# Side-chain replacements in a nanobody against an N-acetyltransferase

The target is an N-acetyltransferase from Actinomycetes: MKSDAKVTDAPGARRYEAHVEGRLAGFATYIRTPEMVAFLHTEVDPEFEGRGVGSSLARHALDEARERGQSVLAACPFIAGWIAHHPEYEDLEYRPRSAVSD

The binder is a nanobody (VHH) of 118 residues, which starts as: EVQLVESGGGLVQPGGSLRLSCAASGFTFSSSLMSWVRQAPGKGLEWIGRIDTDGSTYYNPSLKSLVTISRDNSKNTLYLQMNSLRAEDTATYYCARIPTSLSEEEYWGQGTTVTVSS

Here is the predicted structure of the unmutated complex.
């Protein structure tokens, strides 16, 4: 079942926004470069918990990163956990080219 | 109102170390999530890491061994310690407040420039 959240990109604020019935219900902040997008923090208004707001944010943002050909750095716990439970997005995860030193 | 002022940038030789400061005012610093971000000349932004209210940190994996973020809530100051600096670390470094409620806005300082060069 699709959530009733409508997700849009707000590049001036460097975040994806989710609106439910015209009200801002949550957001996912990011920093975008040509090569990647780093998701820094995801917040869902407690009033809208349980309505799929966080999942809608994650799905929309990750689908758009794939469409743009960008890697994803999941620097926020929500997006990182969401990817762990949705392995079809694991291929987007940013990998350092070499981890020669920890 | 909200102000973030970075300082401590300058010229440093490769292999050197530098500590940047970010003085915060106009909001409750001790209850805010904070982040460091950098931008090399002609490049896009690169996230360095974040520090939560309890001092917990999370870093960009490609920078984790080079940087340490800390905060001093009694001085409303955020710090970035950088070690083993290389020419590729030349950038303008920004501190930023990460919004944690829908009424908060993202806010960035003006940045401080670090140049790593012989």

Residues are numbered sequentially along each chain, not by an antibody scheme. All structures and changes in binding described here are computed predictions, unconfirmed by measurement.

The site lies mostly on the target's β-strands, where nonpolar side chains such as Phe27, Ile31, Leu40 and Leu73 mix with polar ones such as Arg14, Thr29, His41 and Glu43. In the starting model, the binder uses both its framework and its three complementarity-determining regions (CDRs). Framework Trp47 rests against target Ile31, Ala38, Leu40, Leu73 and Ala75, and framework Val37, Asn60, Pro61 and Trp108 add further packing. The CDRs contribute Leu33, Arg50, Tyr58, Pro99 and Leu102.

Each mutant is made from the best design so far, called the parent, and compared with it. All replacements are in the binder.

## Alanine in place of Pro99

What alanine in place of Pro99 does to predicted binding is probably to weaken it. In the parent, this CDR3 proline lies against target Phe27 and Thr29, whereas the mutant cannot be placed reliably on the target. Alanine offers less surface and frees a backbone that proline restrains, and either difference could matter. The parent is kept.

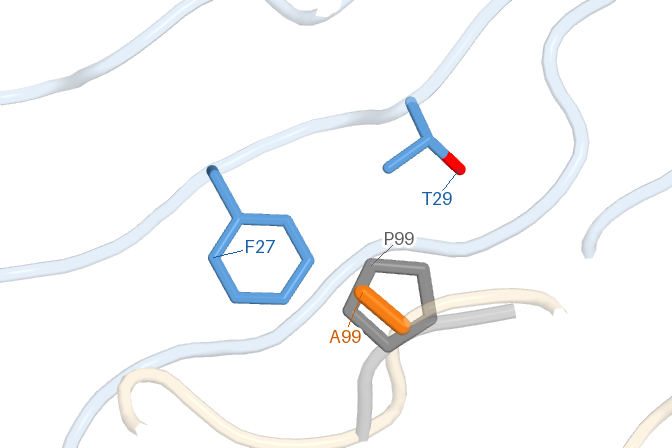
Alanine (orange) in place of binder Pro99 (gray), with target Phe27 and Thr29 in blue. Dashes in these pictures mark polar contacts in a single prediction; a bond that most other predictions lack is treated as absent in the text.

## Leucine in place of Arg50

With leucine in place of Arg50, predicted binding deteriorates. The arginine, in CDR2, forms a hydrogen bond to the backbone of target Leu40. A leucine side chain has no donor for that bond, which may explain why no dependable model of the complex emerges. Arg50 stays.

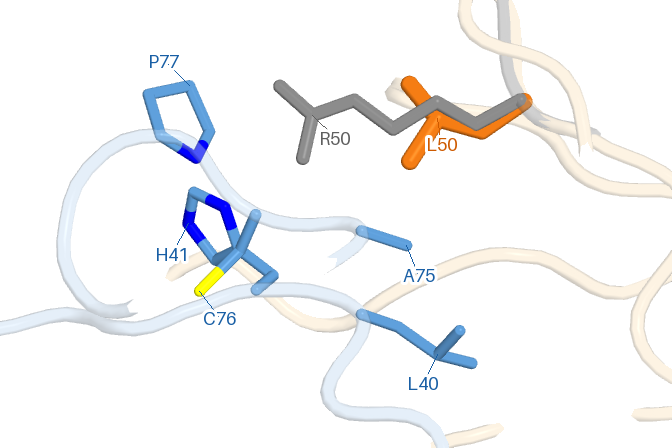
Leucine in place of Arg50, overlaid on the parent's pose near target Leu40, His41 and Ala75.

## Tryptophan in place of Arg50

For tryptophan in place of Arg50, the computed effect on binding is unfavorable. Tryptophan can donate a hydrogen bond, but its donor is fixed in a bulky ring and may not reach the target's Leu40 backbone as flexible arginine does. The mutant's position on the target is uncertain, and it is set aside.

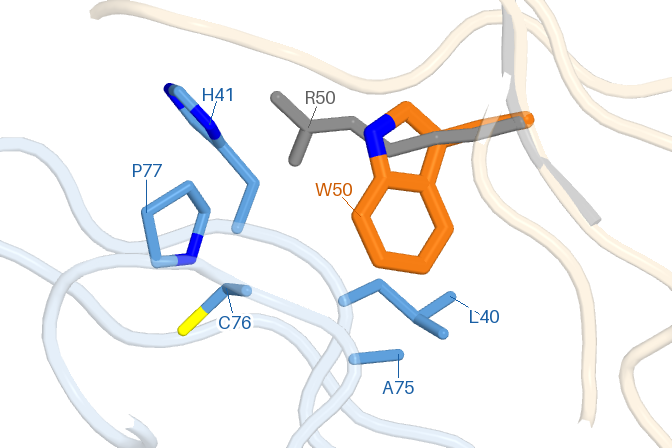
Tryptophan in place of Arg50, overlaid on the parent's pose near target Leu40, Ala75 and Pro77.

## Tyrosine in place of Arg50

Owing to tyrosine in place of Arg50, the complex is predicted to weaken. Again no clear binding arrangement emerges, and the parent stands. A hydroxyl on a rigid, neutral ring seems a poor substitute for the arginine that reaches target Leu40.

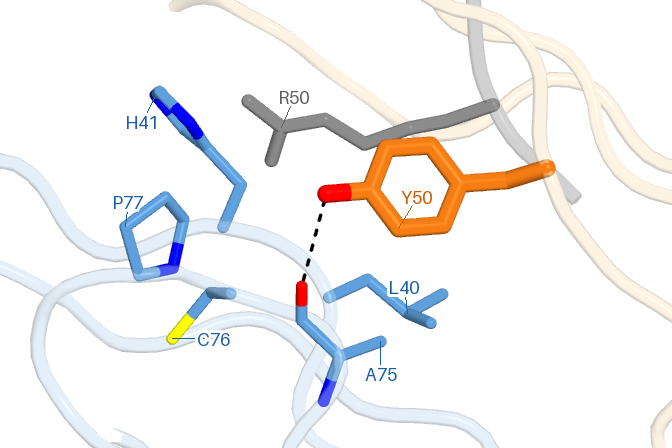
Tyrosine in place of Arg50, with target Leu40, His41 and Ala75.

## Methionine in place of Thr100

The prediction for methionine in place of Thr100 is essentially no change in binding. Both side chains only graze target His41 and Glu43 from this CDR3 position. The longer methionine apparently finds no extra surface to cover, so threonine is retained.

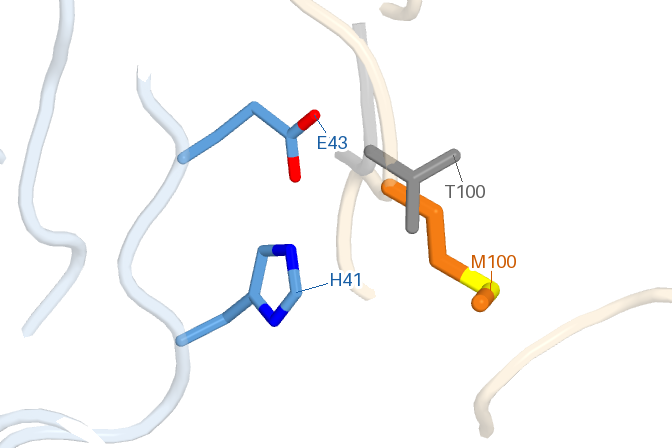
Methionine in place of Thr100, with target His41 and Glu43.

## Proline in place of Ser101

In silico, proline in place of Ser101 should lower affinity for the target. The serine makes only a glancing contact with target Phe27, yet the mutant has no well-defined bound position. The cause may lie within CDR3, since proline removes a backbone NH and restricts the shapes a loop can take. The parent is unchanged.

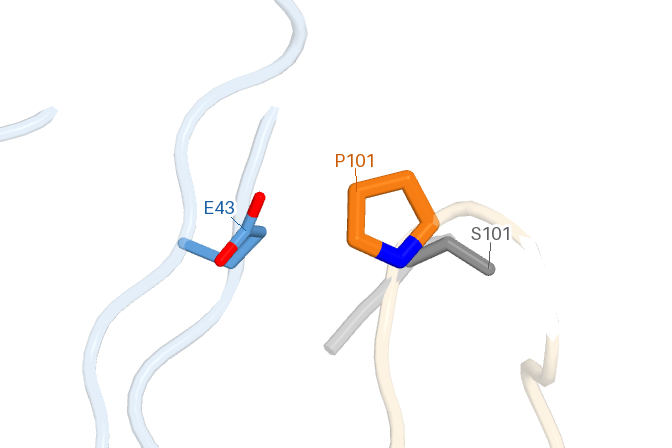
Proline in place of Ser101, overlaid on the parent's pose near target Glu43.

## Methionine in place of Arg50

What methionine in place of Arg50 is expected to do to binding is weaken it. Methionine is unbranched and flexible like arginine, but its side chain cannot donate the hydrogen bond to target Leu40, and the mutant is not placed with confidence. Aliphatic and aromatic replacements have now both fallen short, suggesting that the position needs arginine's charged, hydrogen-bonding tip. Arg50 remains.

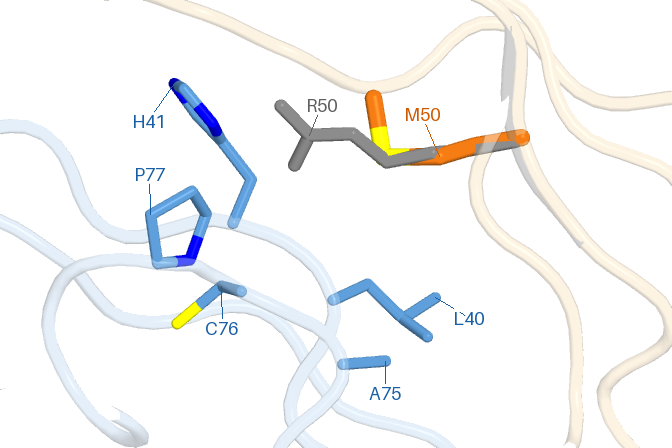
Methionine in place of Arg50, overlaid on the parent's pose near target Leu40, His41 and Ala75.

## Methionine in place of Glu106

With methionine in place of Glu106, modelled binding deteriorates. This CDR3 glutamate only brushes target Ala13 and Arg14, but opposite charges attract without close packing, so the neutral methionine may forfeit an attraction to Arg14. The mutant's own contacts are unresolved, and glutamate is kept.

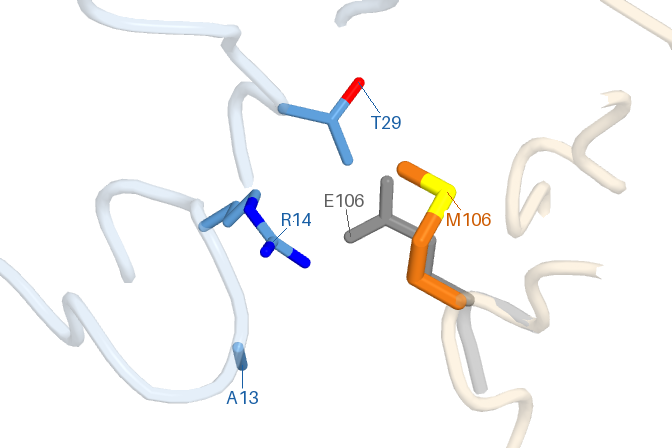
Methionine in place of Glu106, overlaid on the parent's pose near target Ala13, Arg14 and Thr29.

## Lysine in place of Ser101

For lysine in place of Ser101, the predicted effect on binding is favorable. Lysine, like serine, hardly touches target Phe27, so the contacts do not explain the gain. This mutant becomes the parent.

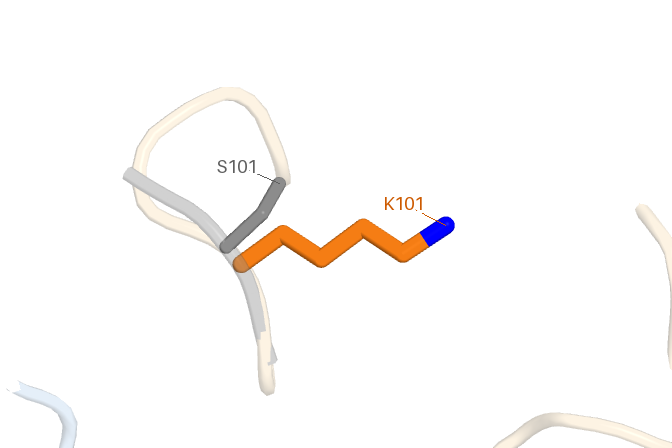
Lysine in place of Ser101, with no target residue near enough to be drawn.

## Isoleucine in place of Thr100

With isoleucine in place of Thr100, the complex is predicted to stay about as strong as before. In the present parent the threonine packs against target His41, and isoleucine does the same. Both are β-branched, and exchanging the hydroxyl for hydrocarbon appears to matter little here. The replacement is not adopted at this step.

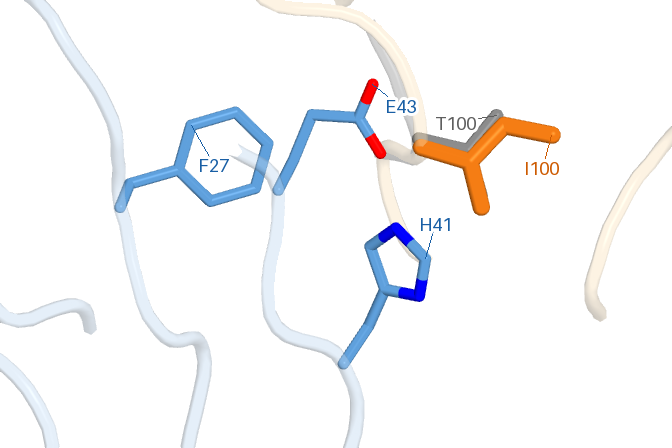
Isoleucine in place of Thr100, with target Phe27, His41 and Glu43.

## Tyrosine in place of Leu102

The prediction for tyrosine in place of Leu102 is a loss in affinity. The CDR3 leucine nestles against target Leu24, Gly26, Phe27 and Asp45, while the mutant gives no trustworthy complex. A longer, flat ring with a polar tip may fit this largely nonpolar patch poorly. Leucine stays.

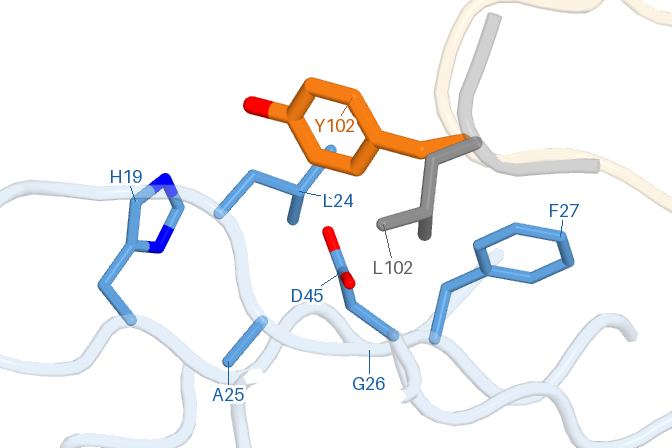
Tyrosine in place of Leu102, overlaid on the parent's pose near target Leu24, Gly26, Phe27 and Asp45.

## Valine in place of Tyr58

In silico, valine in place of Tyr58 should raise affinity for the target. The CDR2 tyrosine lies against target Leu73 and Ala75, and valine keeps only the Ala75 contact. Elsewhere, binder Pro99 regains the packing on target Phe27 that it had at the start. The smaller side chain may let the nanobody settle differently, so that less contact locally gives a better fit overall. Val58 joins Lys101 in the new parent.

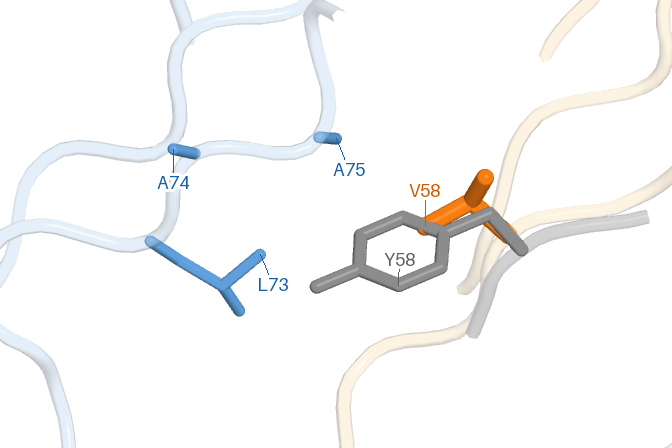
Valine in place of Tyr58, with target Leu73, Ala74 and Ala75.

## Serines in place of Asp54 and Gly55, isoleucine in place of Thr100

What serines in place of Asp54 and Gly55, together with isoleucine in place of Thr100, do to predicted binding is strengthen it. Neither CDR2 position, 54 or 55, has a persistent target contact before or after, and position 100 keeps its packing on target His41.

The interface shifts elsewhere. Binder Glu106 now packs against target Arg14, and binder Arg50 gives up its hydrogen bond to the target's Leu40 backbone, bonding in this model to that of Ala75. Isoleucine alone was neutral in an earlier parent, which hints at a role for the serines, but no single replacement can be credited. All three pass into the new parent.

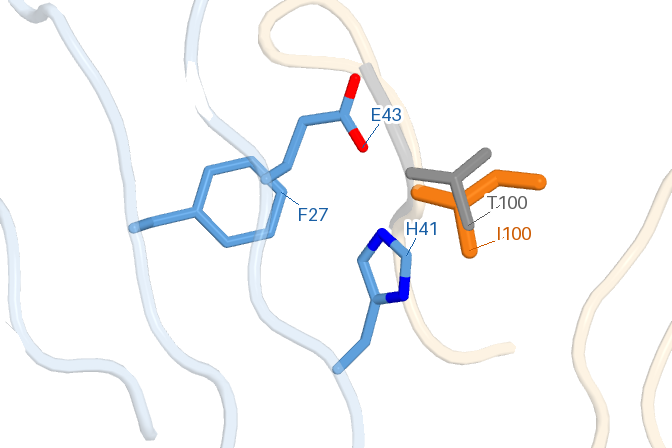
Isoleucine in place of Thr100, beside target Phe27, His41 and Glu43.

## Alanine in place of Leu33, tryptophan in place of Ile100, aspartate in place of Glu104

With alanine in place of Leu33, tryptophan in place of Ile100 and aspartate in place of Glu104, predicted binding deteriorates sharply. In the parent, Leu33 of CDR1 and Ile100 both lean on target His41, while Glu104 of CDR3 just reaches target Arg15. The mutant has no reliable placement. Shrinking one partner of His41 while enlarging the other may spoil the fit, although the three effects cannot be separated. The parent is kept.

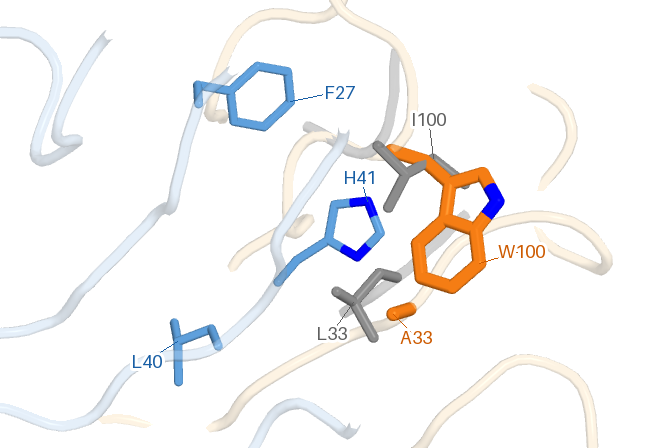
Tryptophan in place of Ile100 and alanine in place of Leu33, with target Phe27, Leu40 and His41.

## Leucine in place of Ser35, alanine in place of Ile98, threonine in place of Glu104

For leucine in place of Ser35, alanine in place of Ile98 and threonine in place of Glu104, the computed effect on binding is strongly unfavorable. The parent's Ile98, in CDR3, covers target Thr29 and Leu40, and Ser35 of CDR1 lightly touches that same leucine. The mutant may lose nonpolar packing at position 98 and be crowded at 35, and it also drops a negative charge near target Arg15. Its bound structure is too uncertain to show which matters, and none of the replacements is retained.

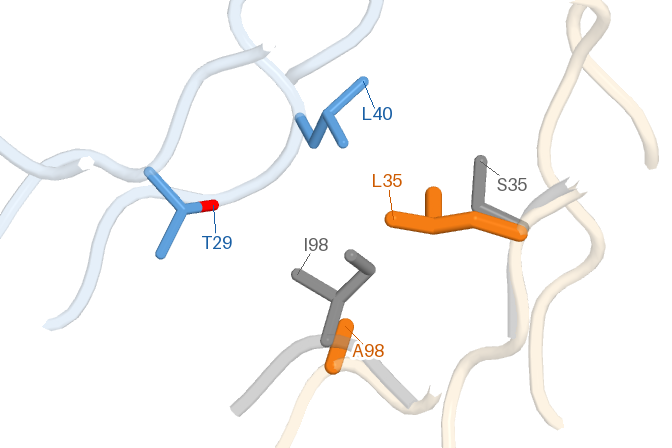
Alanine in place of Ile98 and leucine in place of Ser35, overlaid on the parent's pose near target Thr29 and Leu40.

## Threonine in place of Ser35, leucine in place of Tyr59, tyrosine in place of Ile98

Owing to threonine in place of Ser35, leucine in place of Tyr59 and tyrosine in place of Ile98, the complex is expected to weaken greatly. In the parent, Ser35 and the CDR2 residue Tyr59 make only marginal contact with target Leu40 and Leu73, respectively. Tyrosine may be too large for the space Ile98 fills against target Thr29 and Leu40, but the mutant's contacts are undetermined and the other replacements could contribute. The parent stands.

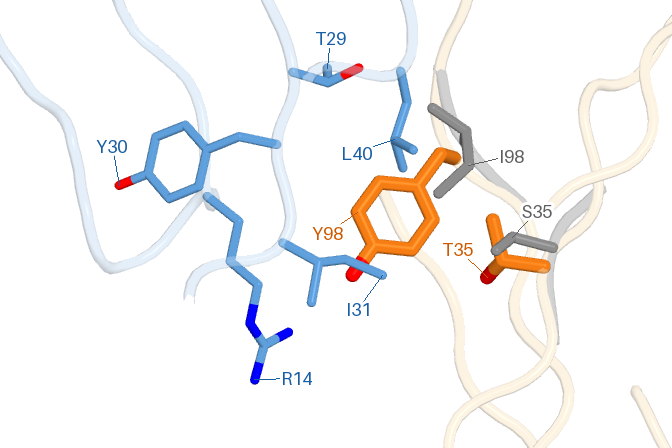
Tyrosine in place of Ile98 and threonine in place of Ser35, with target Thr29, Ile31 and Leu40.

## Proline in place of Glu106

The prediction for proline in place of Glu106 is a large loss in affinity. In this parent the glutamate both packs against target Arg14 and forms a salt bridge with it. Proline rests on target Ala13 instead, and an added contact between binder Leu102 and target Gly26 does not compensate. Methionine also fared worse here, so loss of the negative charge is a plausible common cause, perhaps compounded by proline's rigidity. Glu106 stays.

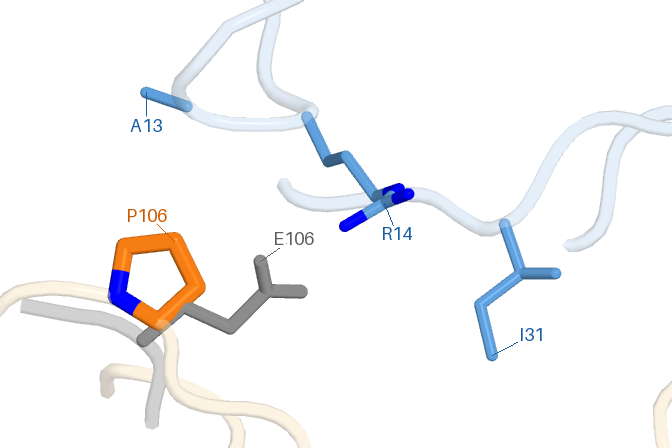
Proline in place of Glu106, with target Ala13, Arg14 and Ile31.

## Isoleucine in place of Pro99

In silico, isoleucine in place of Pro99 should lower affinity substantially. The parent's proline sits against target Thr29, whereas the mutant finds no convincing position. Since the smaller alanine was probably unfavorable too, proline's compact ring and its hold on the CDR3 backbone may count for more than nonpolar bulk. Proline is retained.

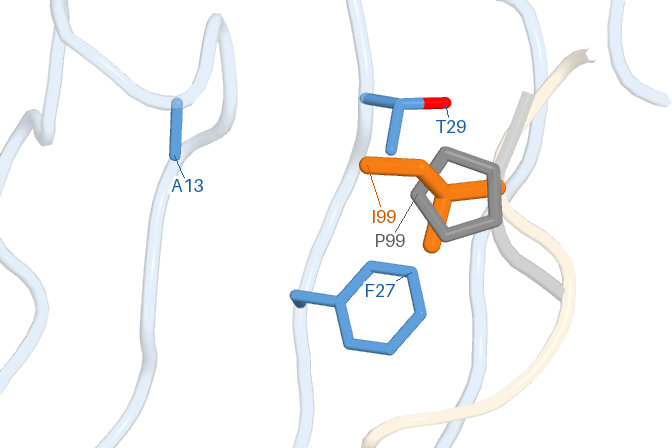
Isoleucine in place of Pro99, with target Ala13, Phe27 and Thr29.

## Leucine in place of Pro99, phenylalanine in place of Leu102, serine in place of Glu106

What leucine in place of Pro99, phenylalanine in place of Leu102 and serine in place of Glu106 do to predicted binding is weaken it severely. In the parent, Pro99 meets target Thr29, Leu102 meets target Leu24, Phe27 and Glu43, and Glu106 pairs with target Arg14. No dependable contacts can be assigned to the mutant. Each replacement echoes an earlier one, by removing the proline, adding an aromatic ring or deleting the charge, but their shares of the loss are unknown. The parent is kept.

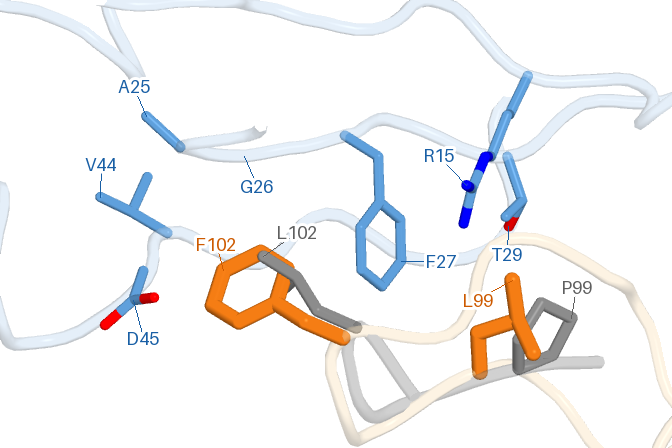
Phenylalanine in place of Leu102 and leucine in place of Pro99, with target Gly26, Phe27, Thr29 and Asp45.

## The design with Ser54, Ser55, Val58, Ile100 and Lys101

The best design overall has serines in place of Asp54 and Gly55, valine in place of Tyr58, isoleucine in place of Thr100 and lysine in place of Ser101. It is predicted to bind far better than the starting nanobody, and its interface is modelled with moderate confidence.

Its sequence is: EVQLVESGGGLVQPGGSLRLSCAASGFTFSSSLMSWVRQAPGKGLEWIGRIDTSSSTVYNPSLKSLVTISRDNSKNTLYLQMNSLRAEDTATYYCARIPIKLSEEEYWGQGTTVTVSS

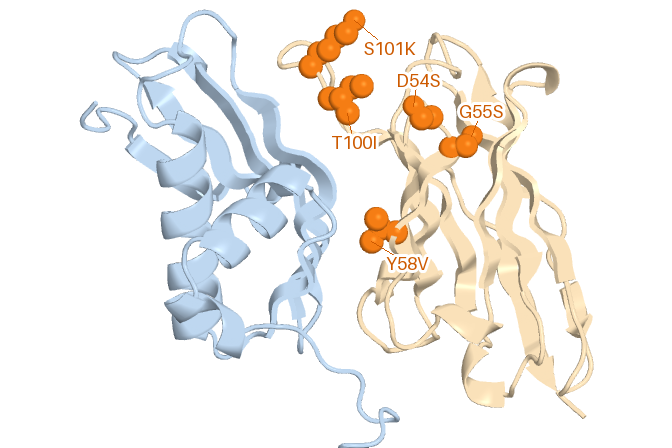
The whole final complex, with the target in pale blue, the binder in pale orange and the replaced side chains as orange spheres.

For this target, the predictions favor a binder that covers the strands with nonpolar side chains. In the framework, Trp47 spans the target surface around Ile31, Leu40 and Leu73, Pro61 meets target Leu73, Tyr94 and Pro96, and Trp108 meets target Arg14 and Ile31, although none of the three was varied. In the CDRs, the favored residues are proline at 99, valine over tyrosine at 58, and medium-sized aliphatic side chains at 33, 98 and 102, with the evidence for 33 and 98 coming only from combined replacements.

The predictions also favor two charged anchors: arginine at 50 to hydrogen-bond to the target backbone, and glutamate at 106 to pair with target Arg14. Binder position 100 accepts threonine, methionine or isoleucine. Lysine at 101 is favored despite little contact, as are serines at 54 and 55 in combination with Ile100. The changes to avoid, by the same predictions, are neutral residues at 50 or 106, removal of Pro99, proline at 101 and an aromatic ring at 102, along with, less certainly, large changes in size at 33, 98 or 100.